# Side-chain swaps in a nanobody against a peptidase C51 domain protein

The target is a peptidase C51 domain-containing protein from Neisseriaceae.

Target sequence: MKLKKIIVSLAVLLTLPTCSTARTQTEPAVTRSNQSIRQSNSATTYQDYDLLSVILRAEQSSSGKVRDVLATTRQMSLTERAIVKGGCWDYLDAAWTRAGVPRNARVTTFKGNIKGEFVNPNELRAGDWIYHVNYSYNNIEHSGMFIGWVDKSKRLGVTLSYAGSNRKEPARYKVYDLSGVYNIMRAS

Starting nanobody, numbered sequentially along the chain: DVQLVESGGGLVNPGGSLRLSCAASGRTSSLKLMGWFRQAPGKEREFVVAIFNGLGAFDAVSLEGRFTISRDNAKNTVYLQINSLRPEDTAVYYCASPRGSDLNGLIRPSAWDYWGQGTLVTVSS

Backbone model:
């Protein structure tokens, strides 16, 4: 007699962080959904067109599940203007699952440290689910989905960012200083 | 200083096809994005599809690939090919372009500055 036991180490560290908590604090709610910020303005206008070109090039140059997550998140953010309960992790989890990349199909391709173990920019690929230092707000953690570079030499990249369902706004494409990317999951 | 003129609307049978045209004139060199909206009777204007100059297109989820946008740079003209027409596609179709826009709100008509007068597509029921 003797069937040996199985030790189940349940390491359910549900520290699945939302995006940046500062994100939800530094981005005031979009209460002006009724007003057209869209004609602001010459600098913002050109940057918006640059973002769209980066988004479309990333999707067109990708294939398989990577293209699927890029297309799904674009559709959810720009077309559906989806609000997903929770934070940015919940948003990307919903989007990746919808695109056919459930949690067990996600591959960590780089795992460093917010205190200085950062990825080489050449390792970032369109569609990467990243965690990075938010240099514009007290160097706290921020997460989103990397799309592509606006200016790779300055490490300025387009990232899809979701501020959380309490903000009542969809995810947005924004430019970040991506010098401090320390974690990458990929939909390969 | 930009004018958009649609053409090609008409009456078609279900399952048929139409090709709409949108000719742009004036200061067209600044037009990076052109797109189509439609307005069915009693409904709000809704986004259909857009094309970014020199890149590609994106469309509304519900269109099931039946709508294809293309462009002729030499003529400053954008085309909308509508296939497998259904009665619910009956609408006035508008060509539009933003002067500058918030990318994160492009499905809303308020994000678009230049509009054509519209061309009516009627699909018999």

All structures and changes in binding described here were computed, and none was measured.

## 1. N104G

This swap removed the amide side chain of N104 in the binder's CDR3. The starting design had no reliably modelled position on the target, so N104 had no known partners. The mutant was predicted to diminish binding. Its placement was also uncertain, leaving no contacts to explain the loss.

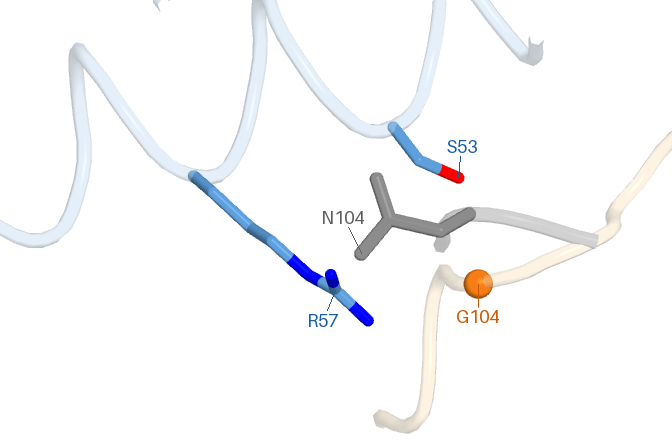
N104G near target S53 and R57, with the old binder overlaid on the new pose, the old side chain in gray, the new residue in orange and target residues in blue. These views use one predicted model apiece and draw its polar contacts as dashes; the discussion ignores those that don't recur across predictions.

## 2. L103W

Binder L103, also in CDR3 and without established contacts, became a bulky tryptophan. This was expected to reduce affinity. The added aromatic surface brought no dependable binding mode, and the cause remained unclear.

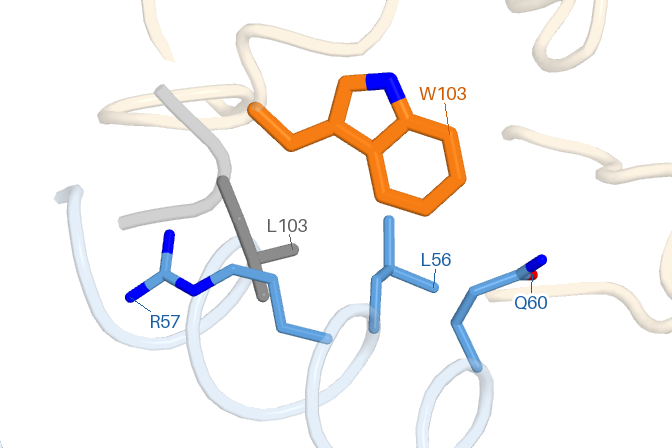
L103W, with the old binder overlaid on the new pose, near target L56, R57 and Q60.

## 3. L103K

The same leucine, its partners unknown, was exchanged for a flexible, positively charged lysine. The swap was computed to be unfavorable. With the complex still unresolved, the loss could not be tied to any target residue.

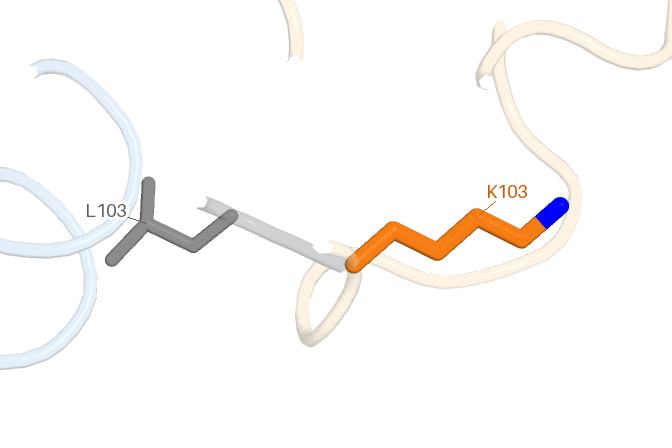
L103K, with the old binder overlaid on the new pose and no target residue close enough to draw.

## 4. K32W

In the binder's CDR1, K32 had no assignable contacts. Replacing it with tryptophan traded a positive charge for a large ring system, and was predicted to diminish binding. The mutant found no convincing position on the target, so no structural reason emerged.

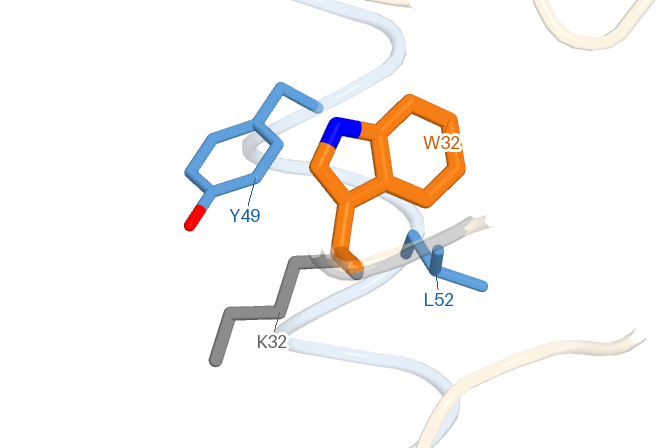
K32W, with the old binder overlaid on the new pose, near target Y49 and L52.

## 5. L103D

A short, negatively charged aspartate took the place of binder L103, which had no defined neighbors on the target. Affinity was expected to fall, and the docking stayed ambiguous. An aromatic, a base and an acid had all fared worse here, suggesting that leucine's moderate size and nonpolar character both mattered.

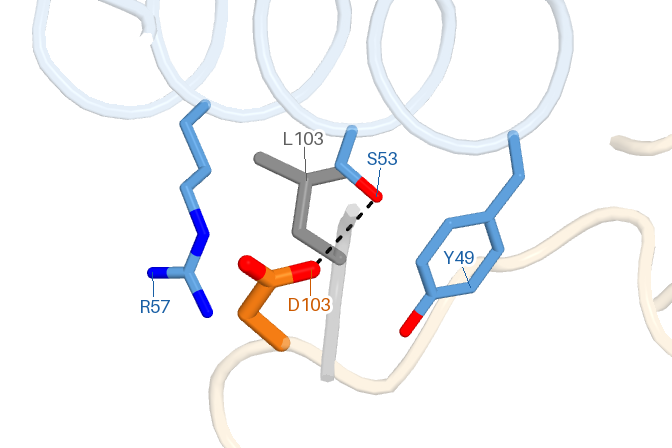
L103D, with the old binder overlaid on the new pose, near target Y49, S53 and R57.

## 6. G100T

Binder G100 in CDR3, with no known target contact, became threonine, whose branched side chain restricts the backbone more than glycine does. Predicted binding was essentially unchanged. No clear binding mode appeared, and the running best kept its glycine.

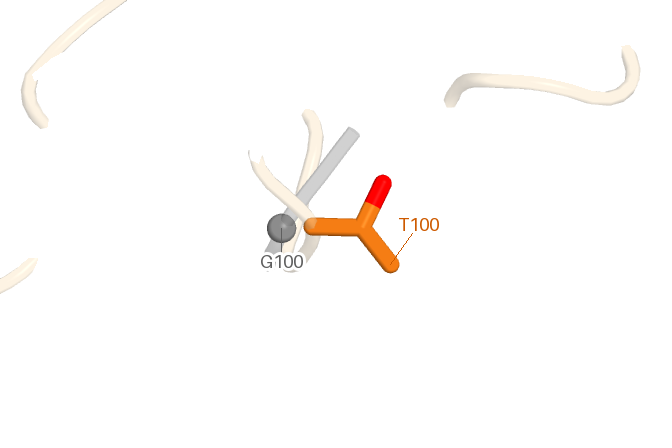
G100T, with the old binder overlaid on the new pose and no target residue close enough to draw.

## 7. D59Y

This mutant replaced the acidic D59 of the binder's CDR2, which had no identified partner, with tyrosine. The swap was computed to be about neutral and was not carried forward. Despite the very different chemistry, the nanobody's placement remained in doubt.

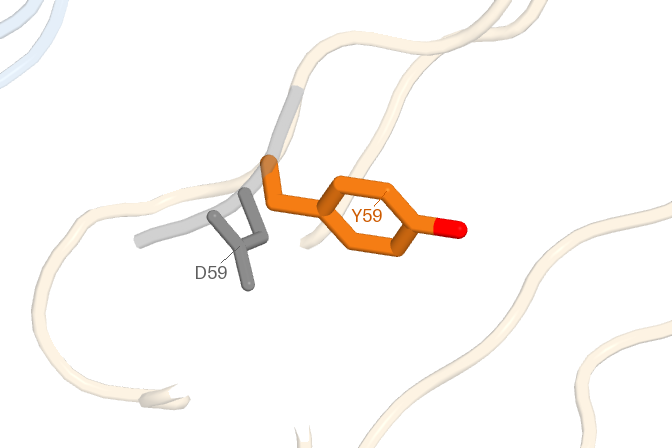
D59Y, with no target residue close enough to draw.

## 8. D102T

Threonine removed the charge of binder D102 in CDR3 while keeping a small polar group. What the aspartate touched could not be established. The mutant was expected to reduce affinity, and its modelled interface was too uncertain to show why.

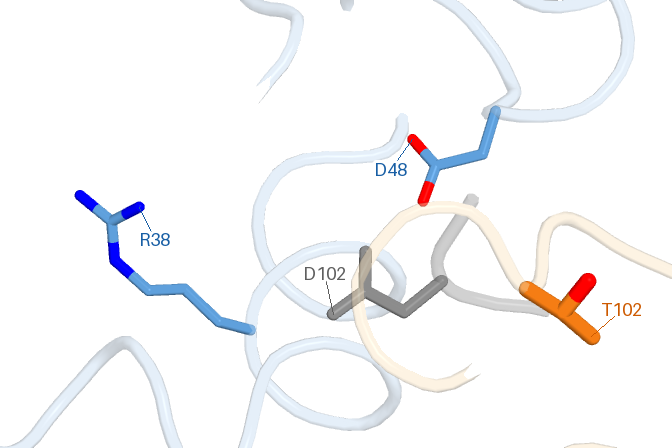
D102T near target R38 and D48.

## 9. N104T

Binder N104, still without assigned contacts, was swapped for threonine. The change was computed to be unfavorable, and no trustworthy complex resulted. Both threonine and glycine lack asparagine's side-chain carbonyl, a possible common cause that no contacts could confirm.

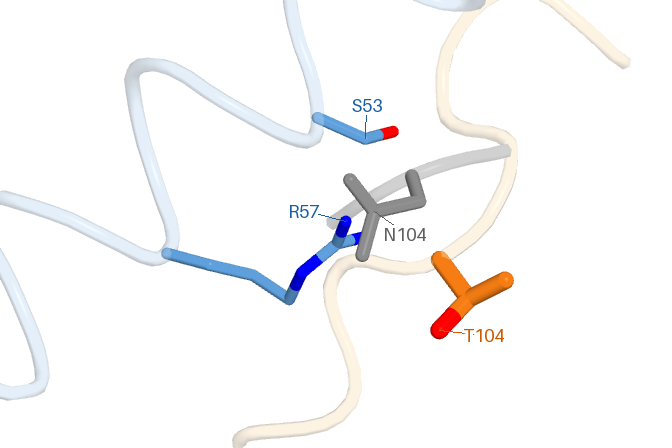
N104T, with the old binder overlaid on the new pose, near target S53 and R57.

## 10. K32M

Methionine preserved much of the length and flexibility of binder K32, whose partners were unknown, but removed its charge. Binding was predicted to diminish. The orientation stayed unsettled, though the losses with both methionine and tryptophan hinted that a polar or charged tip suited this position.

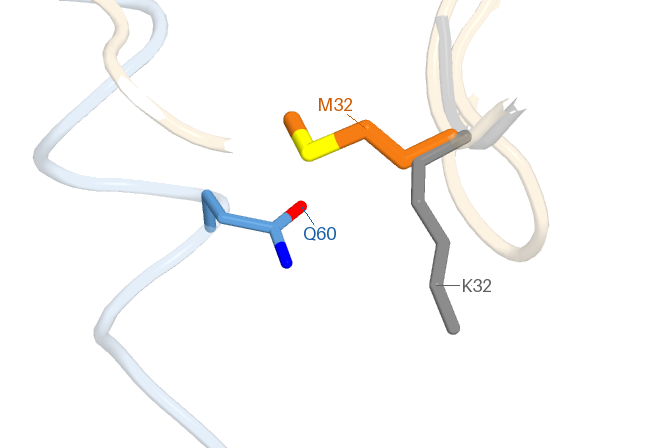
K32M, with the old binder overlaid on the new pose, near target Q60.

## 11. L33R

The neighboring CDR1 residue, L33, likewise had no established contacts and became a long, positively charged arginine. This swap was expected to reduce affinity. No credible interface formed to account for the result, and the starting design remained the running best.

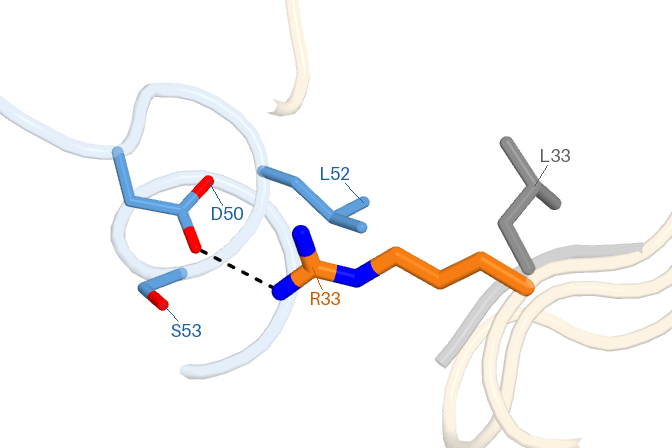
L33R, with the old binder overlaid on the new pose, near target D50, L52 and S53.

## 12. L55I

Binder L55 in CDR2, without defined partners, was changed to its isomer isoleucine, moving the side-chain branch closer to the backbone. The swap was predicted to boost binding greatly, and the mutant became the running best.

The nanobody now had a well-defined position. Its I55 lay against S53, L56 and R57 on a target helix and made a backbone hydrogen bond to target Q60. Early branching limits the conformations a residue can adopt, so isoleucine may have steadied CDR2 while presenting a compact nonpolar surface that fitted the helix. Shape can matter even when size and polarity stay the same.

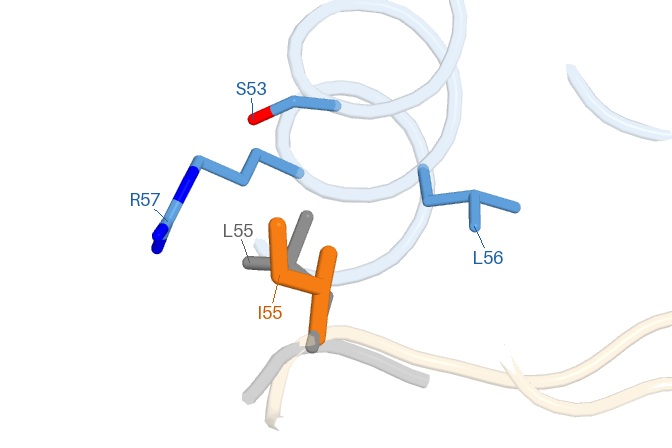
L55I beside target S53, L56 and R57.

## 13. P98H

In the running best, which now carried L55I, binder P98 in CDR3 only grazed target Y49. Swapping it for histidine was computed to be unfavorable.

H98 made no lasting contact with the target, although binder D102 gained a backbone hydrogen bond to target D48. Proline's ring constrains the backbone, so its value may have lain in shaping CDR3 more than in touching the target. It was retained.

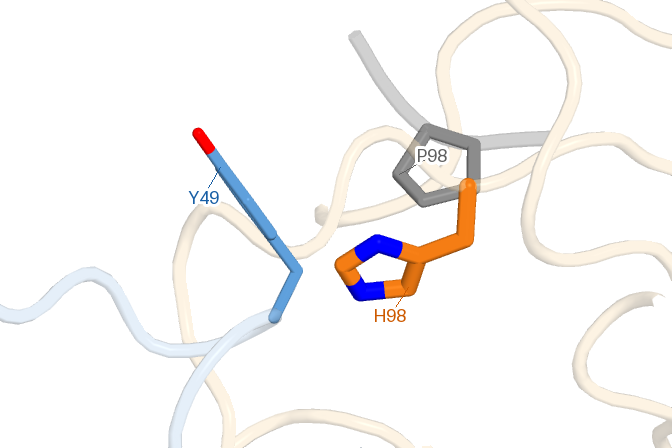
P98H near target Y49.

## 14. I55Y

Binder I55, which rested on target S53, L56 and R57 and hydrogen-bonded through its backbone to Q60, became tyrosine. The mutant was expected to reduce affinity.

Y55 leaned only on target Q60, and the hydrogen bond and other packing were gone. The long, flat ring probably could not occupy the space that suited isoleucine, which stayed in the running best.

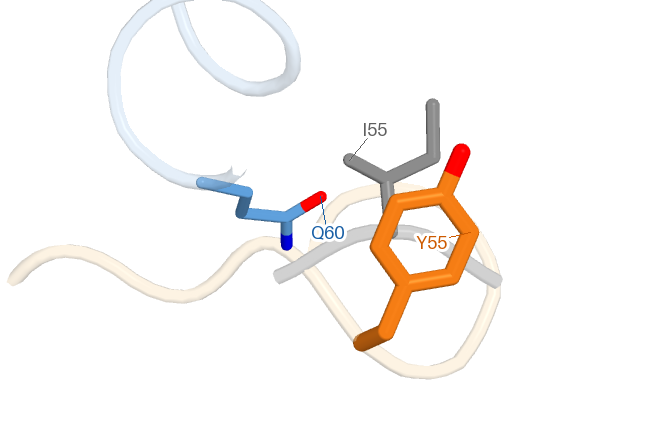
I55Y, with the old binder overlaid on the new pose, near target Q60.

## 15. N104D

In the running best, binder N104 made a backbone hydrogen bond to R81 in a target loop. Aspartate kept nearly the same shape while adding a negative charge. Affinity was expected to be enhanced, and the swap joined L55I in the running best.

D104 preserved the hydrogen bond, formed salt bridges with target R81 and R172, and nestled against R172, which sits on a strand. Charge complementarity was the likely reason, since a carboxylate can pair with arginines in a way that a neutral amide cannot. Glycine and threonine offered no such charge, though they had been tried before the binding mode was defined.

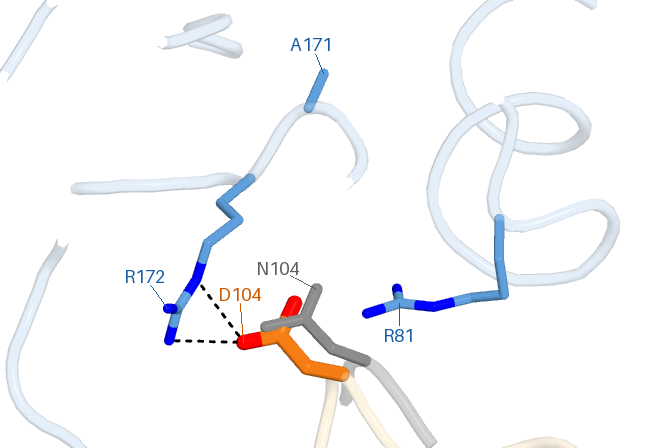
N104D beside target R81, A171 and R172.

## 16. F52Y

Binder F52 in CDR2 lay across target Y49, L52, S53 and L56. The swap to tyrosine added a hydroxyl to its ring. This was predicted to boost binding, and the mutant, carrying L55I and N104D as well, became the running best.

Y52 kept the contacts with target L52, S53 and L56, left Y49, and both touched and hydrogen-bonded to target D50. Elsewhere, binder L33 and S101 also lost contact with Y49, and binder D102 no longer sat close to the similarly charged target D48. The gain plausibly came from adding a polar bond while preserving the ring's fit on the helix, perhaps helped by relief of that repulsion.

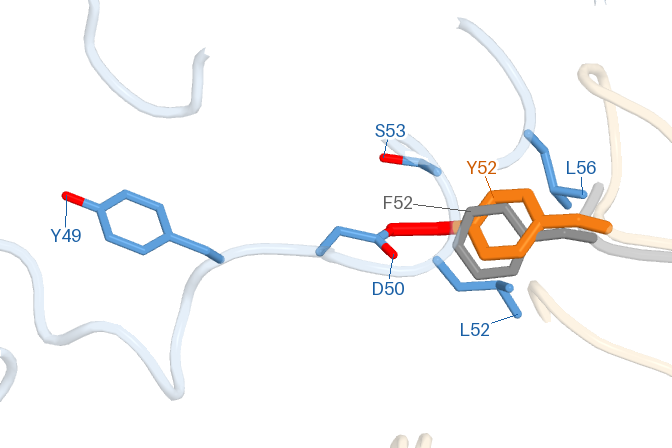
F52Y among target Y49, D50, L52, S53 and L56.

## 17. I55F

Binder I55, at this point in contact with target S53, L56 and R57, was replaced by phenylalanine. The swap was computed to be unfavorable, so isoleucine was kept.

F55 touched target R57 and Q60 but lost S53 and L56. Both aromatic residues tried here had given up those same contacts, which pointed to ring size and shape, more than tyrosine's hydroxyl, as the problem. Leucine's poorer showing also suggested that being nonpolar was not enough.

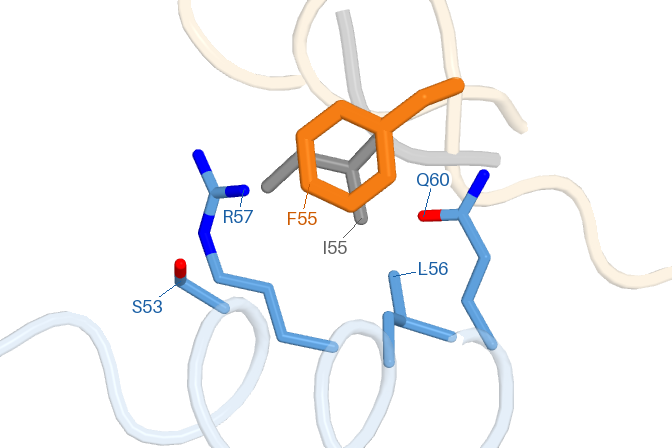
I55F near target S53, L56, R57 and Q60.

## What the predictions favored

The best design overall came from mutant 16 and combined F52Y, L55I and N104D. It had a confidently modelled interface and was predicted to bind far better than the start.

Final sequence: DVQLVESGGGLVNPGGSLRLSCAASGRTSSLKLMGWFRQAPGKEREFVVAIYNGIGAFDAVSLEGRFTISRDNAKNTVYLQINSLRPEDTAVYYCASPRGSDLDGLIRPSAWDYWGQGTLVTVSS

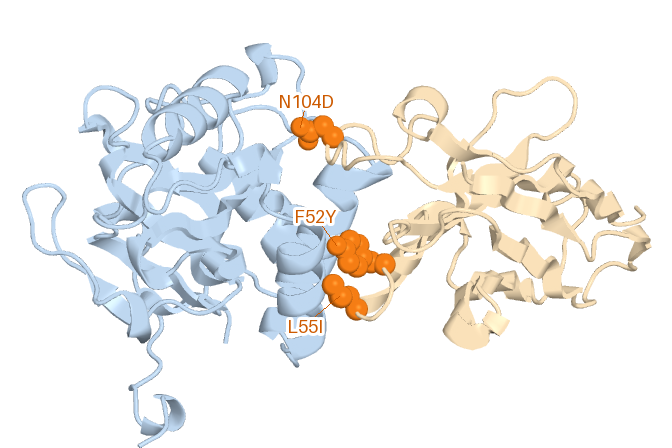
The final complex, with the target in pale blue, the binder in pale orange and the side chains that differ from the start as orange spheres.

The predictions favored nonpolar coverage of the target helix bearing L52 and L56. Binder L33, Y52, F58, L103 and L106 gathered around target L52, while binder Y52, I55 and F58 covered target L56. Binder L103 also reached target L51, I55, L78 and Y173, a largely hydrophobic setting consistent with the earlier preference for leucine.

A neighboring patch met binder framework residues F47, on target T79, and V61, on target Q75 and E80. Binder I107 lay against target T79 and R81, and binder R108 sat near R81, a possible repulsion. None of these binder positions was varied.

The clearest preferences were for a compact, early-branching isoleucine at binder position 55, an aromatic ring with a hydroxyl for target D50 at position 52, and a short acidic side chain facing target R81 and R172 at position 104. The predictions argued against aromatic rings at binder position 55 and against trading P98 for histidine. With less structural support, they also disfavored bulk or charge at 103, arginine at 33, nonpolar replacements for K32, threonine at 102, and glycine or threonine at 104.